Researcher: The target is a HIT domain-containing protein from the Terrabacteria group: MCVDGRPEEFEFGIRILSTEETDAYLQKQGWTRGYSVVIWRGRHVAEPMELAEAEAAAYWRDLLRVGRAIDTYFRPMKVNLEIHGNTIPHLHTHVLPRHRLDPIPAPEPAPFPEDELRLDAKALRSLLAR

The starting binder is a nanobody, numbered sequentially along its chain: QVQLVESGGGLVQPGGSLRLSCAASGFTYGIIAMGWYRQAPGKQRELVARFFSFGVTDYADSVKGRFTISGDNAKNTVYLQMNSLKPEDTAVYYCNAISGRGLNDRDAKEYWGQGTQVTVSS

Predicted structure:
């Protein structure tokens, strides 16, 4: 377990974008390939409506950058953006590529294959650097 | 079997320092968050400090600047360094952890230690 402030990698994710306001992590476990989480950085904020206007704009800008990278690489039918927080109150948004044949309901989270995960992280980082 | 074992509590004079430790073991899934809560007699349990595995740390306003949460990656242990202690800090301090299969695991579970008493008195 690591108490680093803004890790490049932690138990659940590989960082694919880092800005002043956010970090985005490709998730190592989930139910849809490309699942990522955008995490608000800075002061603790639980709900998106607690953000100041400029903070909200920056958060949304970074969120859309991640969504576009996922849209480009995975070519999903939709990109779902979900804000919950029932268990983890710090502001974060799940970015979920959705495909026509996805199961309903969503299956239980499981680890993604390691080689696939590393290739996906590299591709997404490349897209986000442009 | 999950276990959270606190240590380091005790009696200390105002202005003194204590370091609490919480050793965590037995988790099947990863640790999403760990932290410290406290409860004084007749009061509600309140957050003191917590960190999330993605690198965010949160402190109660009443302890900011005096308390520091930290971790030892090699030992799966979380510490609370408590400086400039005040009588108002007197409470039972509890280690807390949240563990699950990922950041969106709806079946993530919360775990508590048994608590360690901290008493700040002349």
């Amino acid at each position: 377990m690591c108490v680093d402030g803004r890790p490049e990698e932690f138990e659940f994710g590989i960082r694919i974008l880092s800005t002043e306001e956010t970090d985005a992590y490709l998730q190592k476990q989930g139910w849809t390939r490309g699942y990522s989480v955008v995490i608000w950085r800075g002061r603790h904020v639980a709900e998106p409506m607690e953000l100041a206007e400029a903070e909200a704009a920056a958060y949304w800008r970074d969120l859309l950058r991640v969504g576009r990278a996922i849209d480009t690489y995975f070519r999903p039918m939709k990109v779902n953006l979900e804000i919950h927080g029932n268990t983890i109150p710090h502001l974060h948004t799940h970015v979920l590529p959705r495909h026509r044949l996805d199961p309903i309901p969503a299956p239980e989270p499981a680890p993604f294959p390691e080689d696939e995960l590393r290739l996906d992280a590299k591709a997404l980082r490349s897209l986000l650097a442009r | 079997q999950v276990q959270l074992v606190e240590s380091g509590g005790g009696l200390v004079q105002p202005g003194g320092s204590l370091r609490l430790s919480c050793a965590a073991s037995g988790f099947t899934y990863g640790i999403i968050a760990m932290g410290w809560y406290r409860q004084a007699p007749g009061k509600q349990r309140e957050l003191v400090a917590r960190f999330f595995s993605f690198g965010v740390t949160d402190y109660a306003d009443s302890v900011k600047g005096r308390f520091t949460i930290s971790g030892d990656n090699a030992k799966n242990t979380v510490y609370l360094q408590m400086n400039s202690l005040k009588p108002e800090d007197t409470a039972v301090y509890y280690c807390n952890a949240i563990s699950g299969r990922g950041l969106n695991d709806r079946d993530a579970k919360e775990y508590w230690g048994q608590g360690t008493q901290v008493t700040v008195s002349s």

Modeller: All structures and binding outcomes here are computational predictions, and none has been measured.

Researcher: The binder's Leu103, in CDR3, rests against the target's Phe12, Val37 and Ile88. Is binding preserved with Leu103 to Thr?

Modeller: No, predicted binding is reduced. Thr only grazes Val37, Ile88 and their neighbours, and loses Phe12. It is probably too short and polar for this largely hydrophobic pocket.

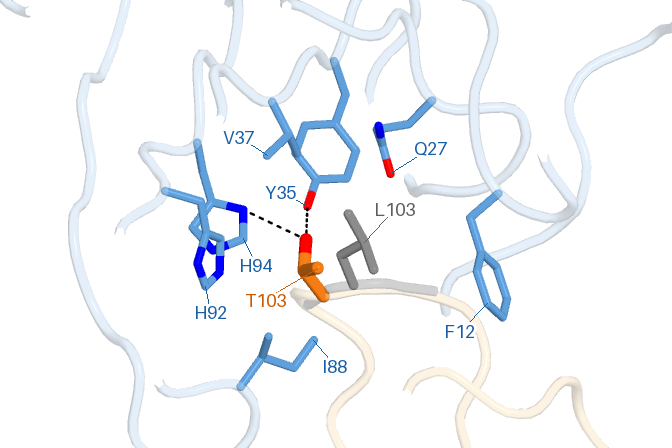
Leu103 to Thr near Phe12, Val37 and Ile88, with the old side chain gray, the new one orange and target residues blue. The close-ups each come from a single predicted structure, whose polar contacts are dashed; some don't hold up in repeat predictions, and the text doesn't count them.

Researcher: Ser53, in CDR2, brushes the target's Phe10 and Phe12. Is binding diminished with Ser53 to Pro?

Modeller: Yes, diminished in the prediction. Pro settles against Phe10, but the binder's Asn104 leaves the target's Tyr35. The rigid ring may restrict how the loop sits.

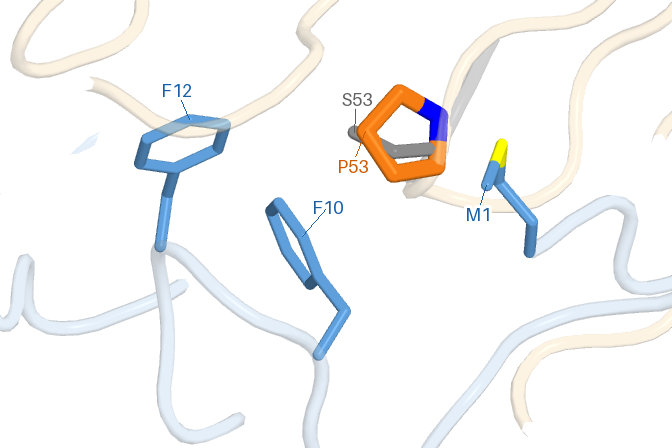
Ser53 to Pro, with the target's Met1, Phe10 and Phe12.

Researcher: Back in the pocket formed by the target's Phe12, Val37 and Ile88, would Leu103 to Phe hurt the binder's grip?

Modeller: No, it is predicted to improve it, and this becomes the working design. Phe keeps Val37 and Ile88 and reaches Phe10, Gln27, Ile39 and His92, so the aromatic ring seems to fill the pocket better. The binder's Arg101 and Asp105 also gain hydrogen bonds to the target's backbone.

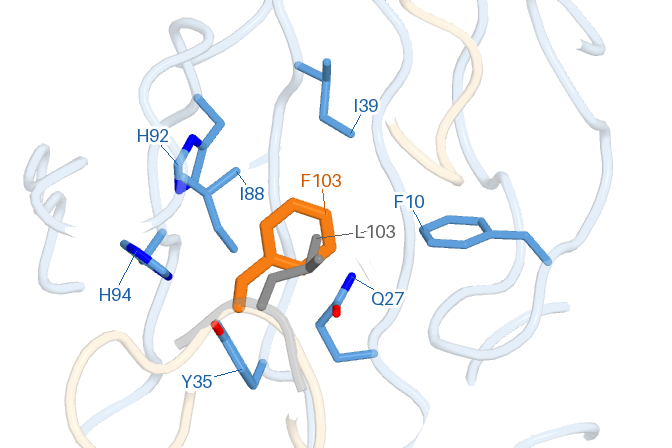
Leu103 to Phe, with the target's Phe10, Gln27, Ile39, Ile88 and His92.

Researcher: Gly100, in CDR3, lightly touches the target's Phe12. Can you tell me whether Gly100 to Asn damages the interface?

Modeller: Yes, modelled binding suffers. Asn only skims Phe12, Thr87 and Ile88, while the binder's Phe54 loses the target's His90. The loop may need glycine's small size or flexibility.

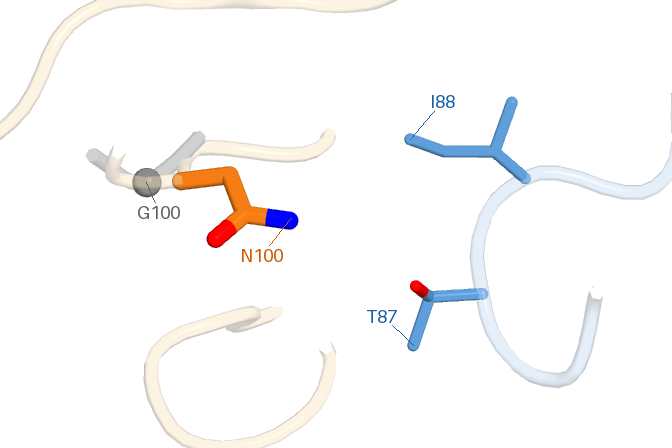
Gly100 to Asn, with the target's Thr87 and Ile88.

Researcher: Gly100 lies by the target's Phe12, and Arg106 grazes its Ala106 and Pro107. Is binding preserved with Gly100 to Arg plus Arg106 to Leu?

Modeller: No, predicted binding is greatly reduced. No reliable bound arrangement emerges, so contacts cannot explain the loss, and neither substitution can be singled out.

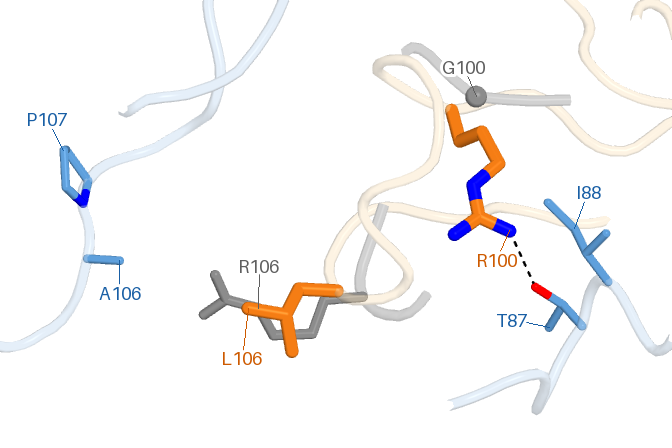
Gly100 to Arg and Arg106 to Leu, with the target's Thr87, Ile88, Ala106 and Pro107.

Researcher: Gly30, in CDR1, brushes the target's Glu11 and Phe12, while Asp105, in CDR3, hydrogen-bonds to its backbone at Gly85, Asn86 and Thr87. Is binding diminished with Gly30 to Ser plus Asp105 to Ser?

Modeller: Yes, sharply, by the prediction. Ser30 gains a hydrogen bond to Glu11, but Ser105 hardly reaches Thr87. Losing the aspartate's bonds may outweigh that gain, though either substitution could be responsible.

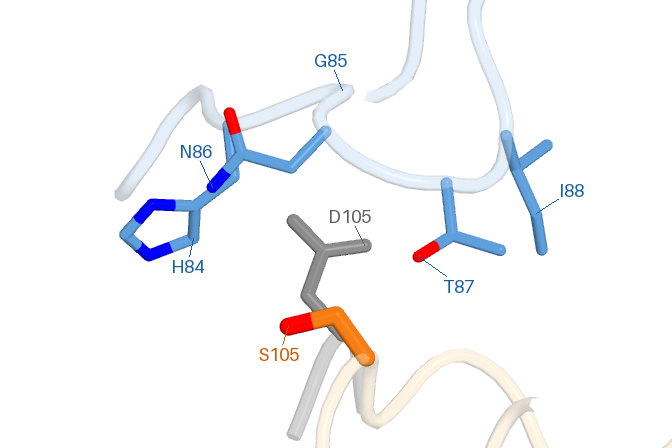
Asp105 to Ser, with the target's Gly85, Asn86 and Thr87.

Researcher: Ile32, in CDR1, contacts the target's Phe12 and Ile88, Phe103 fills the pocket, and Asp105 holds that backbone stretch. Would Ile32 to Leu, Phe103 to Leu and Asp105 to Tyr hurt the grip?

Modeller: Yes, they are expected to weaken it greatly. Leu32 keeps only Phe12, Leu103 keeps only Val37, and Tyr105 trades the hydrogen bonds for contact with the target's His84. An emptier pocket and lost polar anchoring plausibly both contribute.

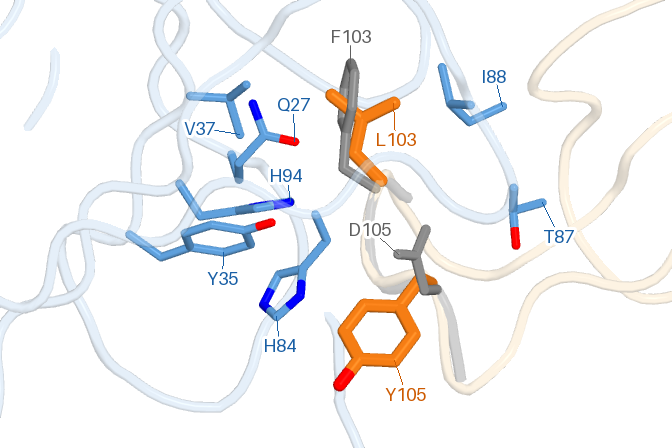
Phe103 to Leu and Asp105 to Tyr, with the target's Val37, His84 and Ile88.

Researcher: Ile32 meets the target's Phe12 and Ile88, Ala33 has no stable partner, and Asp58, in CDR2, leans on the target's His44. Do Ile32 to Leu, Ala33 to Leu and Asp58 to Asn damage the interface?

Modeller: No, predicted binding benefits, and all three join the working design. Leu32 and Asn58 keep the same partners, while Leu33 edges toward the target's Thr87, Ile88 and Pro89. The binder's Phe52 now meets His44, and its Ser53 meets Phe10 and Phe12. Snugger CDR2 packing may outweigh some lost CDR3 contacts, but the credit belongs to the set.

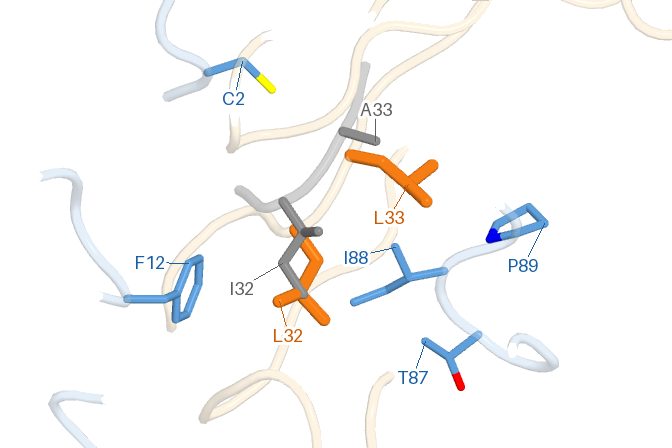
Ile32 to Leu and Ala33 to Leu, with the target's Phe12, Thr87, Ile88 and Pro89.

Researcher: Phe103 now sits among the target's Phe10, Phe12, Val37, Ile39, Ile88 and His92. Is binding preserved with Phe103 to Trp?

Modeller: No, computed binding falls steeply. Trp reaches the target's His90 but loses Phe10, Phe12 and Val37, and the binder shifts position. The double ring is probably too large for this pocket.

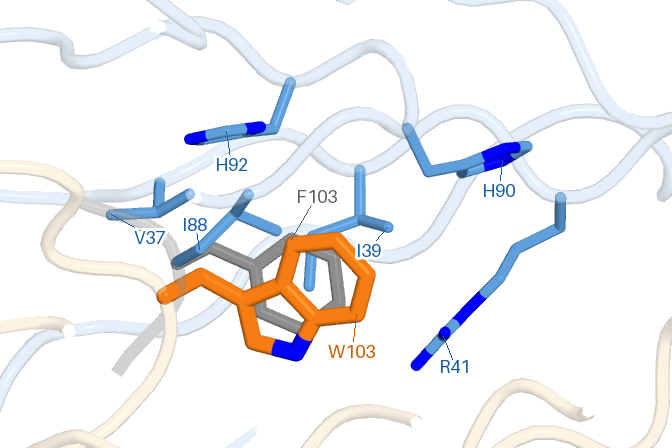
Phe103 to Trp, with the old binder laid onto the new pose, near the target's Ile39, Ile88, His90 and His92.

Researcher: Leu33 skims the target's Thr87, Ile88 and Pro89. Is binding diminished with Leu33 to Tyr?

Modeller: No, it is predicted to be about the same, so Leu stays. Tyr hydrogen-bonds to Thr87's backbone and lies against Ile88 and Pro89. The binder's Asp105, however, comes near the target's Glu108, and their repulsion may offset the gain.

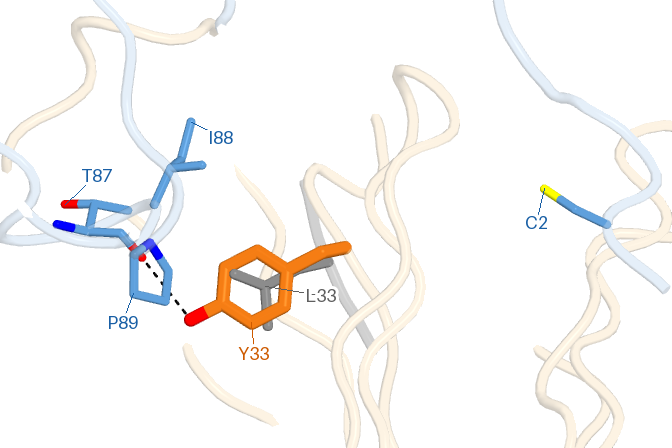
Leu33 to Tyr, with the target's Thr87, Ile88 and Pro89.

Researcher: Ser53 now nestles against the target's Phe10 and Phe12. Would Ser53 to Val hurt the grip?

Modeller: Yes, it would weaken modelled binding. Val touches the same rings, so the contacts offer no explanation. Together with the Pro step, this suggests the site prefers a small, polar side chain.

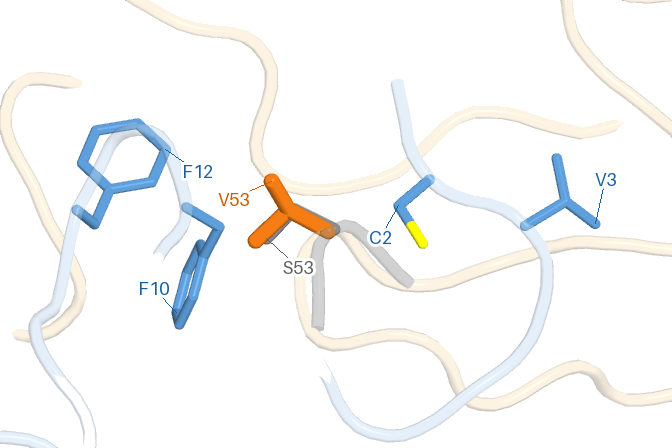
Ser53 to Val, with the target's Val3, Phe10 and Phe12.

Researcher: Gly55 grazes the target's Val3, Asp4, Gly5 and Arg41, Asn58 rests on its His44, and Ile98 brushes its Thr87. Do Gly55 to Asp, Asn58 to Ala and Ile98 to Ser damage the interface?

Modeller: Yes, predicted binding suffers badly, and the binder cannot be placed with confidence. Asp55 might crowd the site or repel Asp4, but this step cannot separate the three substitutions.

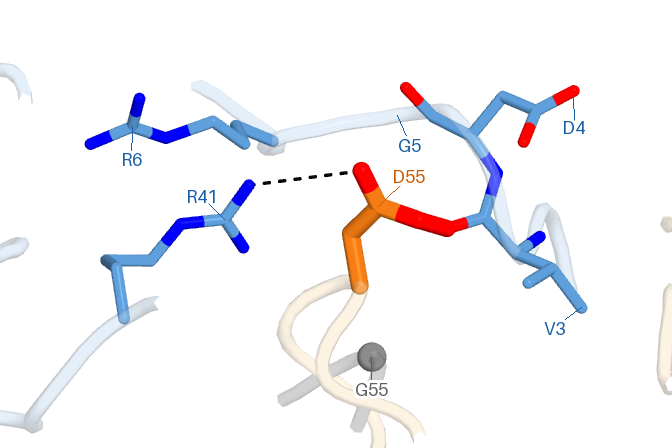
Gly55 to Asp, with the target's Val3, Asp4, Gly5 and Arg41.

Researcher: In CDR2, Val56 contacts the target's His44 and His90, and Thr57 just reaches His44. Is binding preserved with Val56 to Ser plus Thr57 to Lys?

Modeller: Preserved and improved in the prediction, so both enter the working design. Ser56 keeps His90 and hydrogen-bonds to the target's Arg41, while Lys57 forms a salt bridge with its Asp4. The binder's Ser53 also gains a backbone-to-backbone hydrogen bond with the target's Val3. The pair probably complements this charged patch better.

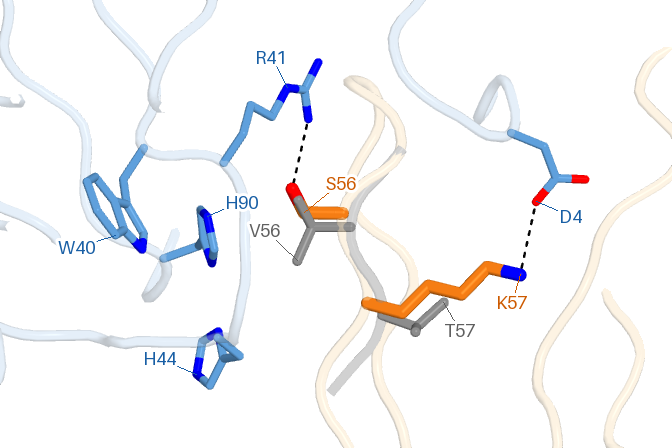
Val56 to Ser and Thr57 to Lys, with the target's Asp4, Arg41, His44 and His90.

Researcher: Ile98, near the base of CDR3, lightly touches the target's Thr87. Is binding diminished with Ile98 to Pro?

Modeller: Yes, predicted binding is much diminished. Pro sits against Thr87, but the binder's Phe51 and Ser53 lose their hold on the target's Val3. Proline lacks a backbone NH and may distort the loop's base, disturbing the fit elsewhere.

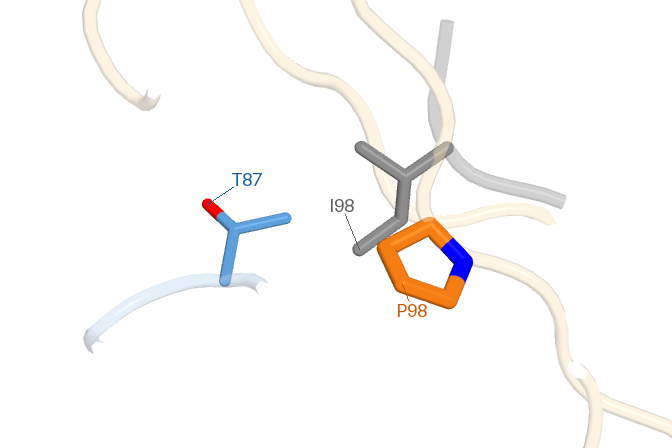
Ile98 to Pro, with the target's Thr87.

Researcher: Gly30 skims the target's Glu11 and Phe12, Arg50 lies against its Pro89, and Asp105 now only grazes its Pro109. Would Gly30 to Asp, Arg50 to Tyr and Asp105 to Gly hurt the grip?

Modeller: Yes, they are expected to weaken it severely. Asp30 puts negative charge beside Glu11, Tyr50 finds no lasting contact, and Gly105 merely brushes the target's Thr87. Repulsion and lost packing are both plausible causes.

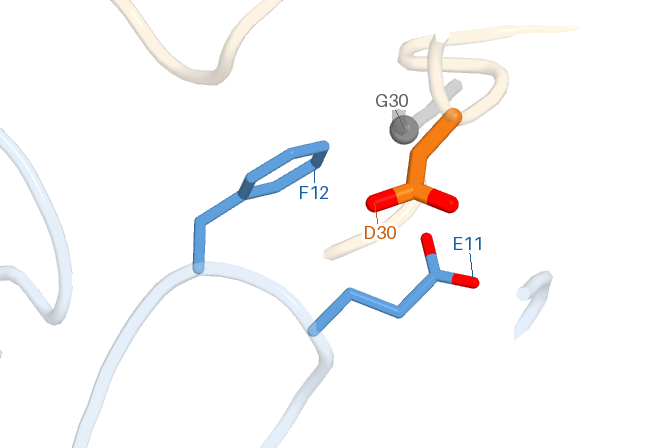
Gly30 to Asp, with the target's Glu11 and Phe12.

Researcher: Phe52 presses on the target's His44, Ile88, Pro89 and His90, while Gly30 and Gly100 both graze its Phe12. Do Gly30 to Leu, Phe52 to Leu and Gly100 to Ser damage the interface?

Modeller: Yes, computed binding suffers heavily, with no dependable complex to inspect. Removing a well-packed ring or replacing either glycine could account for it.

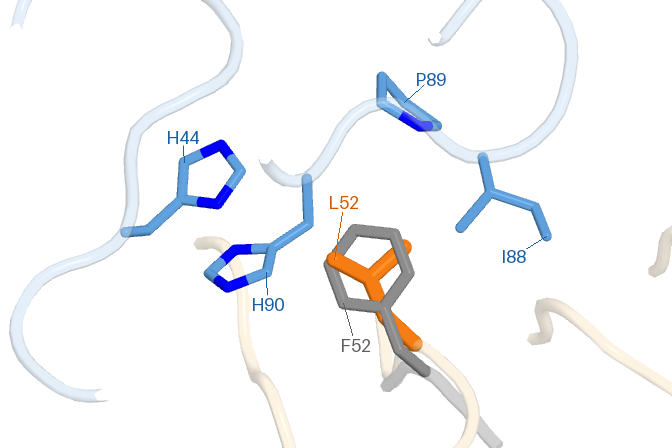
Phe52 to Leu, with the variant laid onto the earlier design's pose, near the target's His44, Ile88, Pro89 and His90.

Researcher: Which design is best overall?

Modeller: The working design carrying Ile32 to Leu, Ala33 to Leu, Val56 to Ser, Thr57 to Lys, Asp58 to Asn and Leu103 to Phe. Its interface is confidently modelled, and its predicted binding is far better than at the start. Its sequence is: QVQLVESGGGLVQPGGSLRLSCAASGFTYGILLMGWYRQAPGKQRELVARFFSFGSKNYADSVKGRFTISGDNAKNTVYLQMNSLKPEDTAVYYCNAISGRGFNDRDAKEYWGQGTQVTVSS

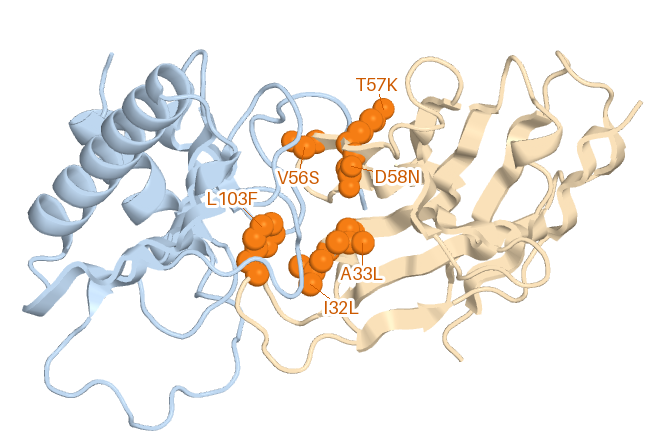
The final complex, with the target pale blue, the binder pale orange and side chains that differ from the start as orange spheres.

Researcher: What does this target want from a binder?

Modeller: The predictions favor aromatic packing around the target's Ile88, supplied by the binder's Phe52, Phe54 and Phe103 and supported by Leu32. Size appears decisive at 103, where Phe beats the smaller Thr and Leu and the larger Trp.

Beside that core, they favor polar CDR2 residues: a small Ser53, Ser56 and Lys57 together facing the target's Arg41 and Asp4, and Asn58 against its His44. Binder position 33 accepts Leu or Tyr.

They disfavor proline at binder positions 53 and 98, Val at 53, and replacing Gly100. Changes to Gly30, Gly55 or Asp105 also look risky, especially acids placed near the target's Glu11 or Asp4, though that evidence comes only from combined substitutions.